Mutating a nanobody against a GIY-YIG nuclease family protein

A glutamate on a strand of the target, a GIY-YIG nuclease family protein from Bacillales, places a negative charge in a site that also offers nonpolar side chains and exposed backbone. The binder that faces it is a nanobody (VHH).

Target sequence: MKTRLYKFTPWLIRMLIPSGFKGTYILYSKDKNVVEPIYVGRSDTDLQRRLLNHPYMGIADYFEYFTFDSAEKAYLSETALYHSFEVSLLNEIHPAMPAHSHLKCPFCNSTYVDTVKNRVNLIS

Starting nanobody: QLQLVESGGGLVQAGGSMRLSCAASRNYVISAMGWHRQAPGKQRELVAKIKGENTIYADSVKGRFTISRDNTKNTVYLQMNSLKVEDTAVYYCAALDRETFQMYWGQGTQVTVSS

Structure prediction before any mutation:
Amino acid sequence: MKTRLYKFTPWLIRMLIPSGFKGTYILYSKDKNVVEPIYVGRSDTDLQRRLLNHPYMGIADYFEYFTFDSAEKAYLSETALYHSFEVSLLNEIHPAMPAHSHLKCPFCNSTYVDTVKNRVNLIS
Amino acid sequence: QLQLVESGGGLVQAGGSMRLSCAASRNYVISAMGWHRQAPGKQRELVAKIKGENTIYADSVKGRFTISRDNTKNTVYLQMNSLKVEDTAVYYCAALDRETFQMYWGQGTQVTVSS
Repeated sequence: MKTRLYKFTPWLIRMLIPSGFKGTYILYSKDKNVVEPIYVGRSDTDLQRRLLNHPYMGIADYFEYFTFDSAEKAYLSETALYHSFEVSLLNEIHPAMPAHSHLKCPFCNSTYVDTVKNRVNLIS
Repeated sequence: QLQLVESGGGLVQAGGSMRLSCAASRNYVISAMGWHRQAPGKQRELVAKIKGENTIYADSVKGRFTISRDNTKNTVYLQMNSLKVEDTAVYYCAALDRETFQMYWGQGTQVTVSS
């Protein structure tokens, strides 16, 4: 499946993502003609604000995002993406579970995470 | 398909050292490589990863373990010094294929640290 990557700019973030939405994102870098994932994260409150204030603004070239109606869904999306790309990511620690949640990452023991299927399931 | 072959595990006394190796069948499609471990009854956890010259370590191994990569041999290494009993685990090599965005895993190598 082809992913749709948006240039990581404040203008596109504001155009694409309403304020106040929970969500998960992937940042990408481009080196010559190679685009690779470099960071996965989420916001349990406001994805737009999270991306506008991201430390990688001006460093990452592209982003991909998904909005959710609950922090738990955003967490599950974040953990699936983290494990799918883990060795390529600049993330130093595993995604943290949402506040007051006992939800554990279901992918830590998996040797395979289907990034296409997981993205489709999490979006729907 | 990308294949990863681990070697170097075994039994070692606490305070000792051990070097793990992981050879990849193809170098130029791999963007990053790393090591994970899983102790009995625990979740698999990141130990170290390397992408270009950037390295990242789990807090529990910082200062004791060193990841390095030899691109001429398509091989990543994990040098483990000052080993502790809690380092006992199956260690897995992992790599990301940059063309498919698919992670590949080795079969694992047992590291056992005795007191």

Numbering runs sequentially along each chain and follows no antibody scheme. All structures and binding outcomes here are computed, and none is measured.

That glutamate, Glu36, begins in a salt bridge with the nanobody's Lys51. The CDR loops also cover much of the target from Phe85 to Glu92, while the framework reaches target Glu86 and Cys108 to Thr111. Each step mutates the incumbent, the best design so far.

1. S31R+F101W alters binder Ser31 in CDR1, which rests against target Glu36, and binder Phe101 in CDR3, which lies on target Pro37 and Phe85. Predicted binding is diminished, so the starting design stays. The variant has no reliable pose to explain the loss, and neither mutation can be blamed alone.

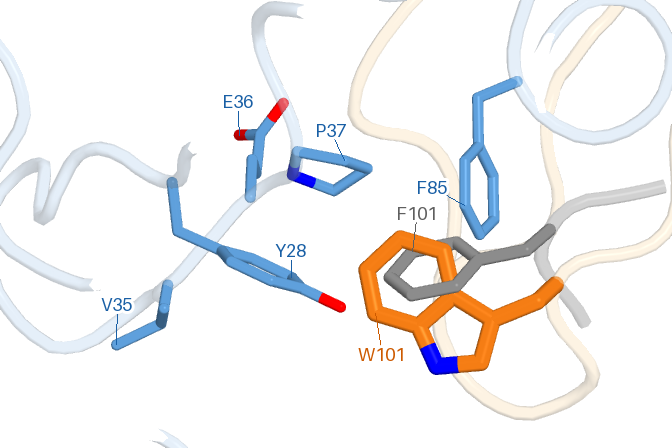
F101W is shown with the old side chain in gray, the new one in orange, and target Tyr28, Val35, Glu36, Pro37 and Phe85 in blue. Each close-up shows one of several predicted models, with close polar atoms joined by dashes; the text goes by what most predictions agree on, which may be fewer bonds.

2. N54I+R98S changes binder Asn54 in CDR2, which grazes target Leu90, and binder Arg98 in CDR3, which leans on target Val34. The modelled interaction gains strength, and the variant becomes the incumbent. Ile54 now sits against Leu90, Ser98 hydrogen-bonds to target Glu36, and binder Phe101 picks up target Val35. Better nonpolar packing, the new hydrogen bond or both could be responsible.

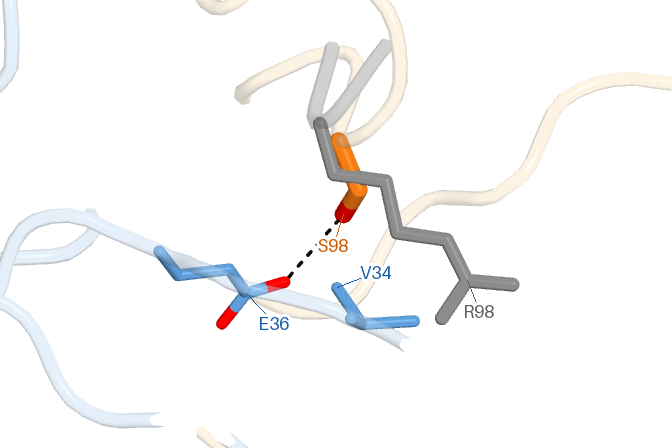
R98S is shown with target Val34 and Glu36.

3. F101Y adds a hydroxyl to the binder ring that lies against target Tyr28, Val35, Glu36, Pro37 and Phe85. Introducing it keeps predicted affinity about level, and the incumbent retains Phe101. Tyrosine preserves those contacts, touches target Met1 and hydrogen-bonds to the Val35 backbone. The cost of taking water away from the hydroxyl may cancel what that bond earns.

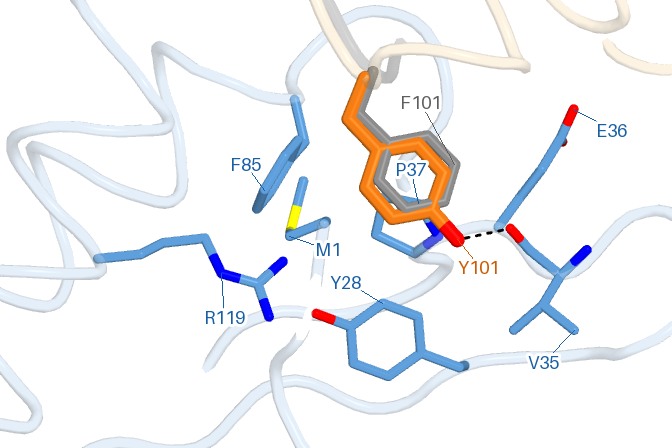
F101Y appears among target residues including Met1, Tyr28, Val35, Pro37 and Phe85.

4. K51Y replaces the CDR2 lysine that pairs with target Glu36 and hydrogen-bonds to both the backbone and side chain of target Ser88. Its computed effect is to reduce binding greatly, and it is dropped. No dependable pose emerges. Tyrosine probably cannot stand in for a flexible, charged amine that serves several partners at once.

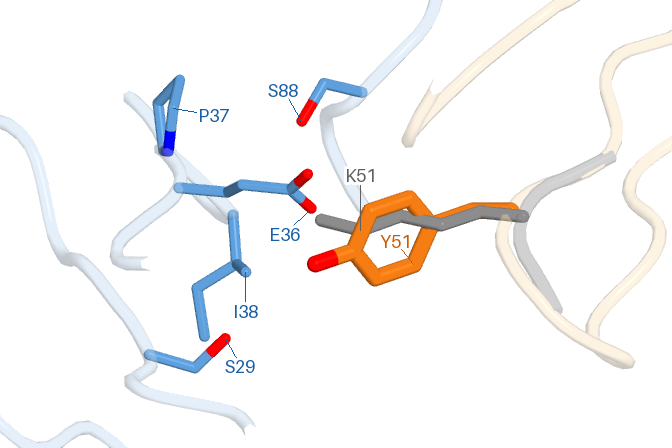
K51Y is overlaid on the earlier design's pose, near target Glu36, Pro37, Ile38 and Ser88.

5. I54M exchanges the branched CDR2 side chain on target Leu90 for a longer, more flexible one. With it, the nanobody is expected to grip the target worse, so Ile54 stays. Methionine still touches Leu90, but binder Lys51 loses its hydrogen bond to the target's Ser88 side chain, which suggests that the mutation unsettles its own loop.

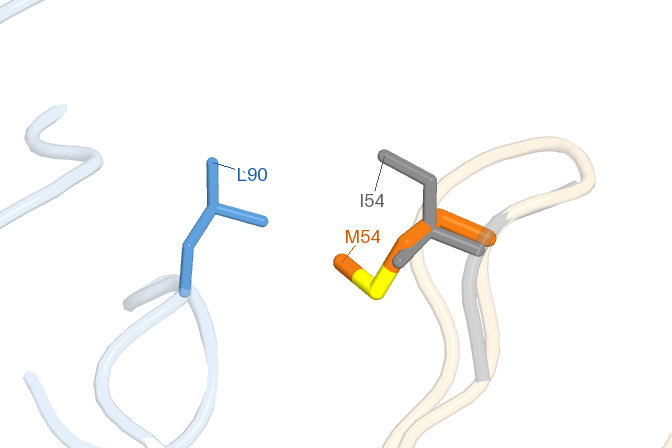
I54M is shown beside target Leu90.

6. K51N+S98Y changes two binder partners of target Glu36: Lys51, which also holds target Ser88, and the hydrogen-bonding Ser98. Predicted binding is sharply diminished, and the incumbent stands. The variant cannot be placed with confidence. Loss of the charge, crowding by tyrosine or both may be the cause.

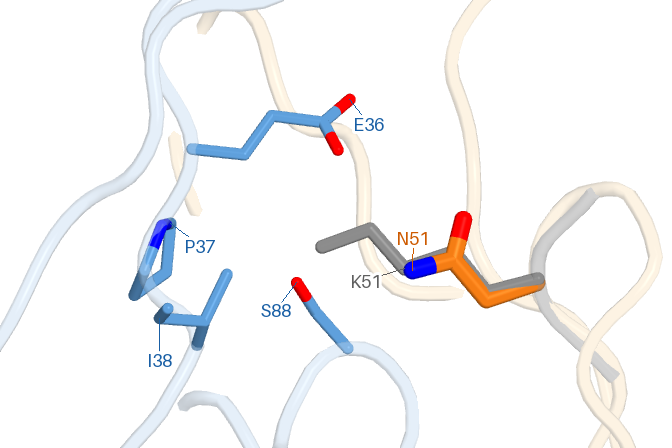
K51N is overlaid on the earlier design's pose, with target Glu36, Pro37, Ile38 and Ser88.

7. I56D+A95S alters binder Ile56 in CDR2, which lies across target Leu90 and Glu92, and binder Ala95 in CDR3, which only just reaches target Val87. The modelled interaction loses much of its strength, and both mutations are dropped. No trustworthy pose results. Aspartate would plausibly repel Glu92 and pack poorly with Leu90, although the serine may contribute too.

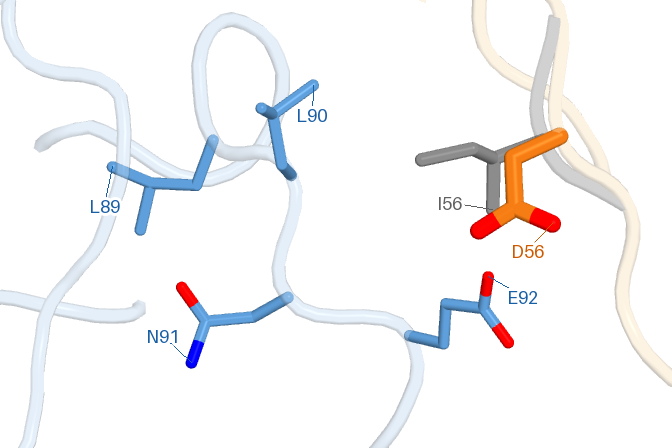
I56D is overlaid on the earlier design's pose, beside target Leu89, Leu90, Asn91 and Glu92.

8. S31R returns alone, replacing a binder serine that in the incumbent hydrogen-bonds to target Glu36. Introducing it raises predicted affinity, and this variant is the new incumbent. The binder's Arg31 forms salt bridges with the target's Asp31 and Glu36 and lies against its Val34. A long cation that spans both carboxylates likely explains the gain. Step 1 had another background and a second mutation, so a losing pair need not rule out its members.

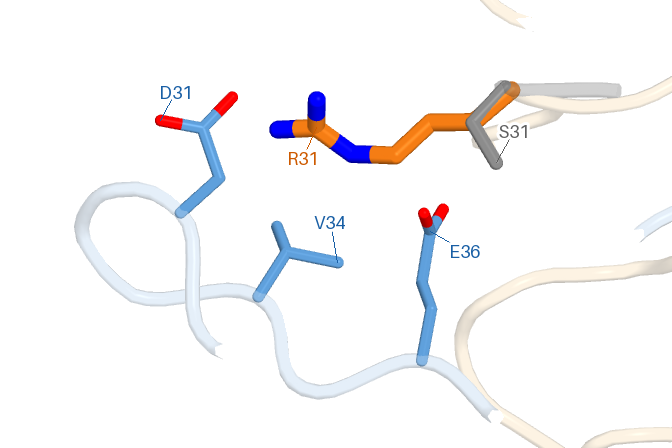
S31R is shown with target Asp31, Val34 and Glu36.

9. A32F puts a ring in place of the CDR1 methyl group that nestles against target Val87 and Ser88. The computed effect is a large reduction in binding, so Ala32 remains. The variant finds no convincing pose, probably because the nanobody sits too close to this helix to admit a ring.

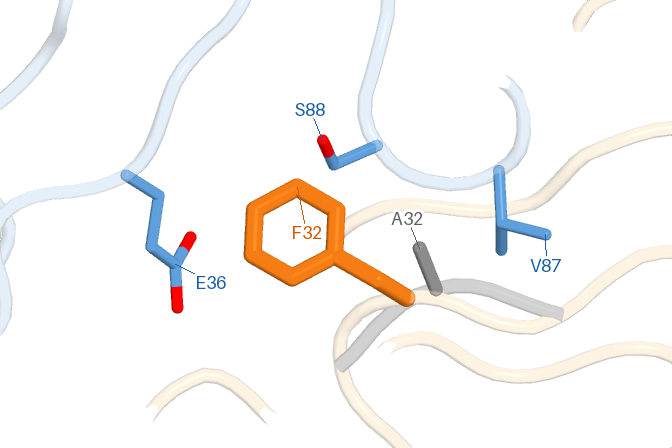
A32F is shown with target Glu36, Val87 and Ser88.

10. R31M removes the binder arginine that bridges target Asp31 and Glu36 and touches Val34. With methionine, the nanobody is predicted to grip far worse, and Arg31 is kept. The pose becomes uncertain. Methionine has length but neither arginine's charge nor serine's hydrogen-bond donor, so this acidic patch seems to need a polar partner.

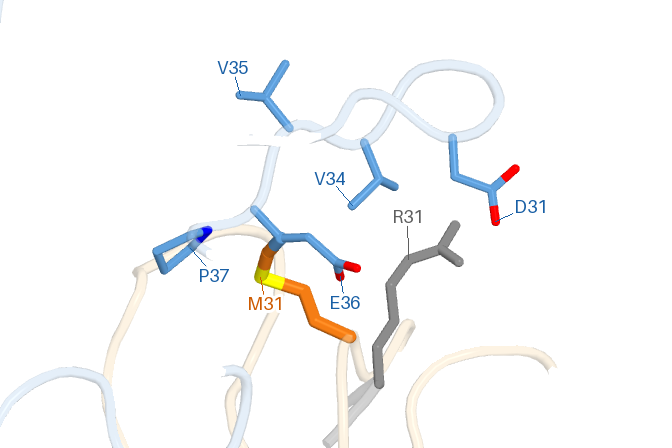
R31M appears with target Asp31, Val34, Val35, Glu36 and Pro37.

11. K51G+F101L deletes the binder side chain that holds target Glu36 and Ser88, and swaps out the ring on the target patch around Tyr28, Pro37 and Phe85. Modelled binding is greatly diminished, leaving the incumbent in place. No reliable contacts can be read. Another loss without Lys51 fits an anchoring role, but leucine's smaller surface may also matter.

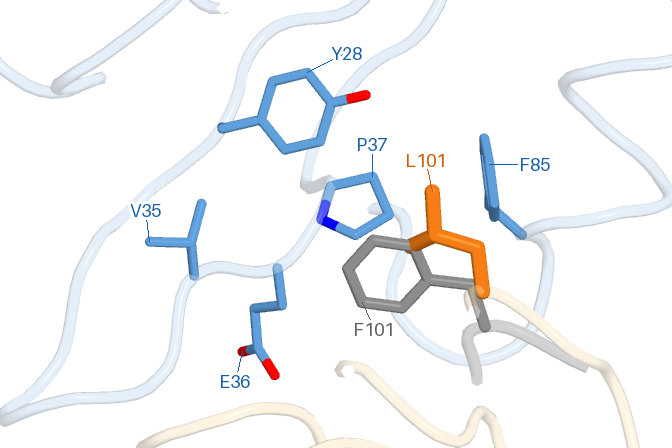
F101L is shown against target Tyr28, Val35, Glu36, Pro37 and Phe85.

12. R31M+I56N replaces binder Arg31, paired with target Asp31 and Glu36, and binder Ile56, resting on target Leu90 and Glu92. The predicted interaction is far weaker than the incumbent's, and the pair is discarded. Again there is no secure pose. Since R31M alone causes a large loss, this step says little about asparagine at position 56.

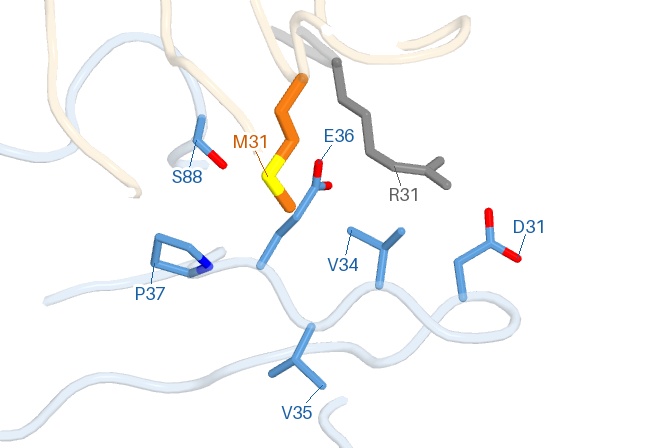
R31M is overlaid on the earlier design's pose, near target Asp31, Val34, Glu36 and Ser88.

13. A94Y enlarges a binder alanine at the base of CDR3 that scarcely meets target Val87. Introducing it lowers computed affinity steeply, so Ala94 stays. The variant has no dependable placement. A faint contact need not mean spare room, and tyrosine may clash with the target or with the nanobody itself.

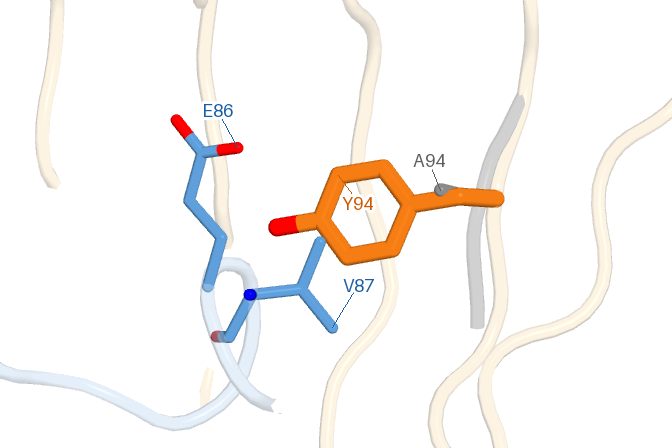
A94Y is overlaid on the earlier design's pose, beside target Glu86 and Val87.

14. K49I+L96T changes binder Lys49 in CDR2, which hydrogen-bonds to the target backbone at Glu86, Leu89 and Asn91 and touches Val87, and binder Leu96 in CDR3, which contacts target Pro37 and Phe85. The predicted effect is to reduce binding severely, and the incumbent holds. No clear pose is found. Isoleucine's side chain cannot donate hydrogen bonds and threonine offers less nonpolar surface, so either could be at fault.

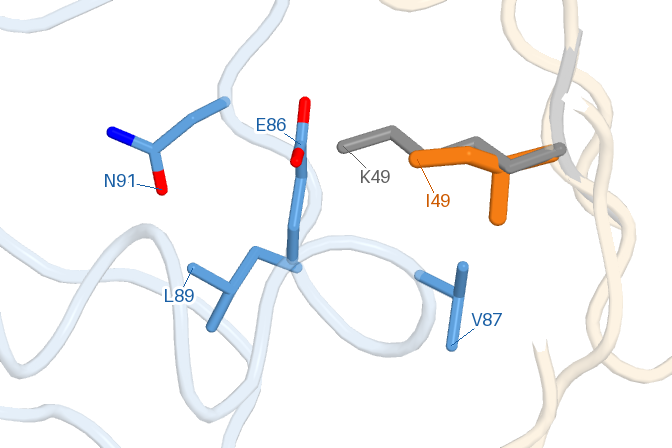
K49I is overlaid on the earlier design's pose, with target Glu86, Val87, Leu89 and Asn91.

15. F101W+Q102V alters neighbors in CDR3: Phe101, on target Tyr28, Val35, Glu36, Pro37 and Phe85, and Gln102, on target Tyr112. With both, the nanobody is expected to grip better, and it becomes the incumbent. Trp101 covers the same patch and adds a hydrogen bond to the Val35 backbone, while Val102 makes no lasting target contact. In the framework, Gln43 gains a contact with target Asn109 as Gln38 loses its hydrogen bond there. The broad indole and its NH donor may supply the gain, but valine's share is unknown. The contacts do not explain why Arg31 and Trp101 fare poorly together in step 1.

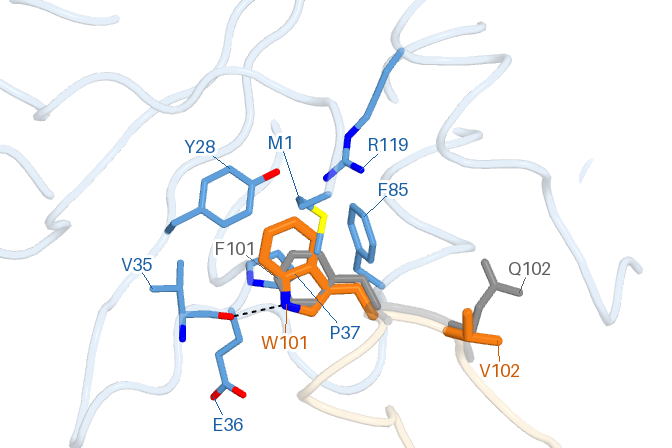
F101W+Q102V is shown with target residues including Tyr28, Val35, Pro37 and Phe85.

16. K51L+W101V replaces binder Lys51, bonded to target Glu36 and Ser88, and binder Trp101, which spans its patch and bonds to the target's Val35 backbone. Predicted binding is heavily diminished, and neither mutation is kept. Leu51 touches target Ser88 and Leu90 without polar bonds, and Val101 reaches only target Pro37 and Phe85. Binder Ile56 loses target Glu92, while binder Ala94, Leu96 and Met103 gain contacts with target Val87, Glu36 and Glu86, respectively. This scattered packing apparently cannot repay the lost bonds and aromatic surface.

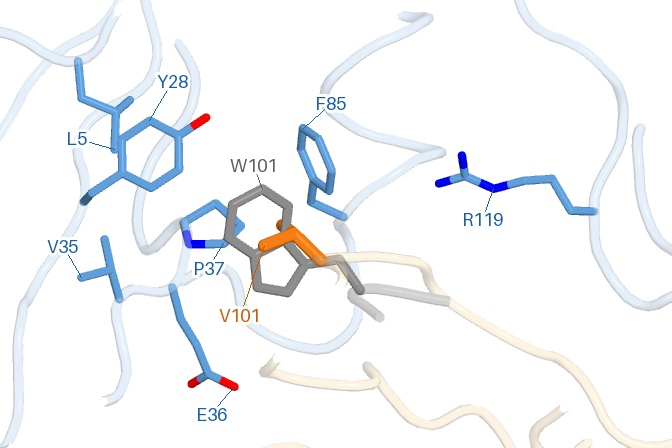
W101V is shown with target residues including Tyr28, Val35, Pro37 and Phe85.

The best design is the incumbent from step 15. It carries S31R+N54I+R98S+F101W+Q102V, has a confidently modelled interface and is predicted to bind far better than the start.

Final nanobody: QLQLVESGGGLVQAGGSMRLSCAASRNYVIRAMGWHRQAPGKQRELVAKIKGEITIYADSVKGRFTISRDNTKNTVYLQMNSLKVEDTAVYYCAALDSETWVMYWGQGTQVTVSS

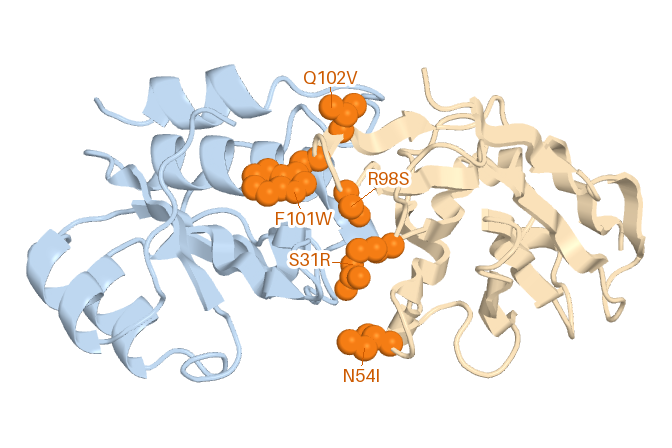
The whole final complex is shown with the target in pale blue, the binder in pale orange and the side chains that differ from the start as orange spheres.

The predictions favor a binder that surrounds target Glu36 with positive charges and hydrogen-bond donors: Arg31, which also reaches target Asp31, Lys51, which also holds target Ser88, and Ser98. Binder Lys49 adds bonds to the target backbone, although its replacement is tested only in a pair. Framework His36, Arg44 and Trp105, never mutated, supply hydrogen bonds to target Glu86 and the Cys108 to Thr111 loop.

For packing, the predictions favor isoleucines at binder positions 54 and 56 over target Leu90, and an aromatic ring at 101 over target Tyr28, Pro37 and Phe85, with tryptophan alongside Val102 faring best. They disfavor bulky rings at binder positions 32 and 94, methionine at 31 or 54, and every tested variant that gives up Lys49, Lys51, Ile56 or the ring at 101.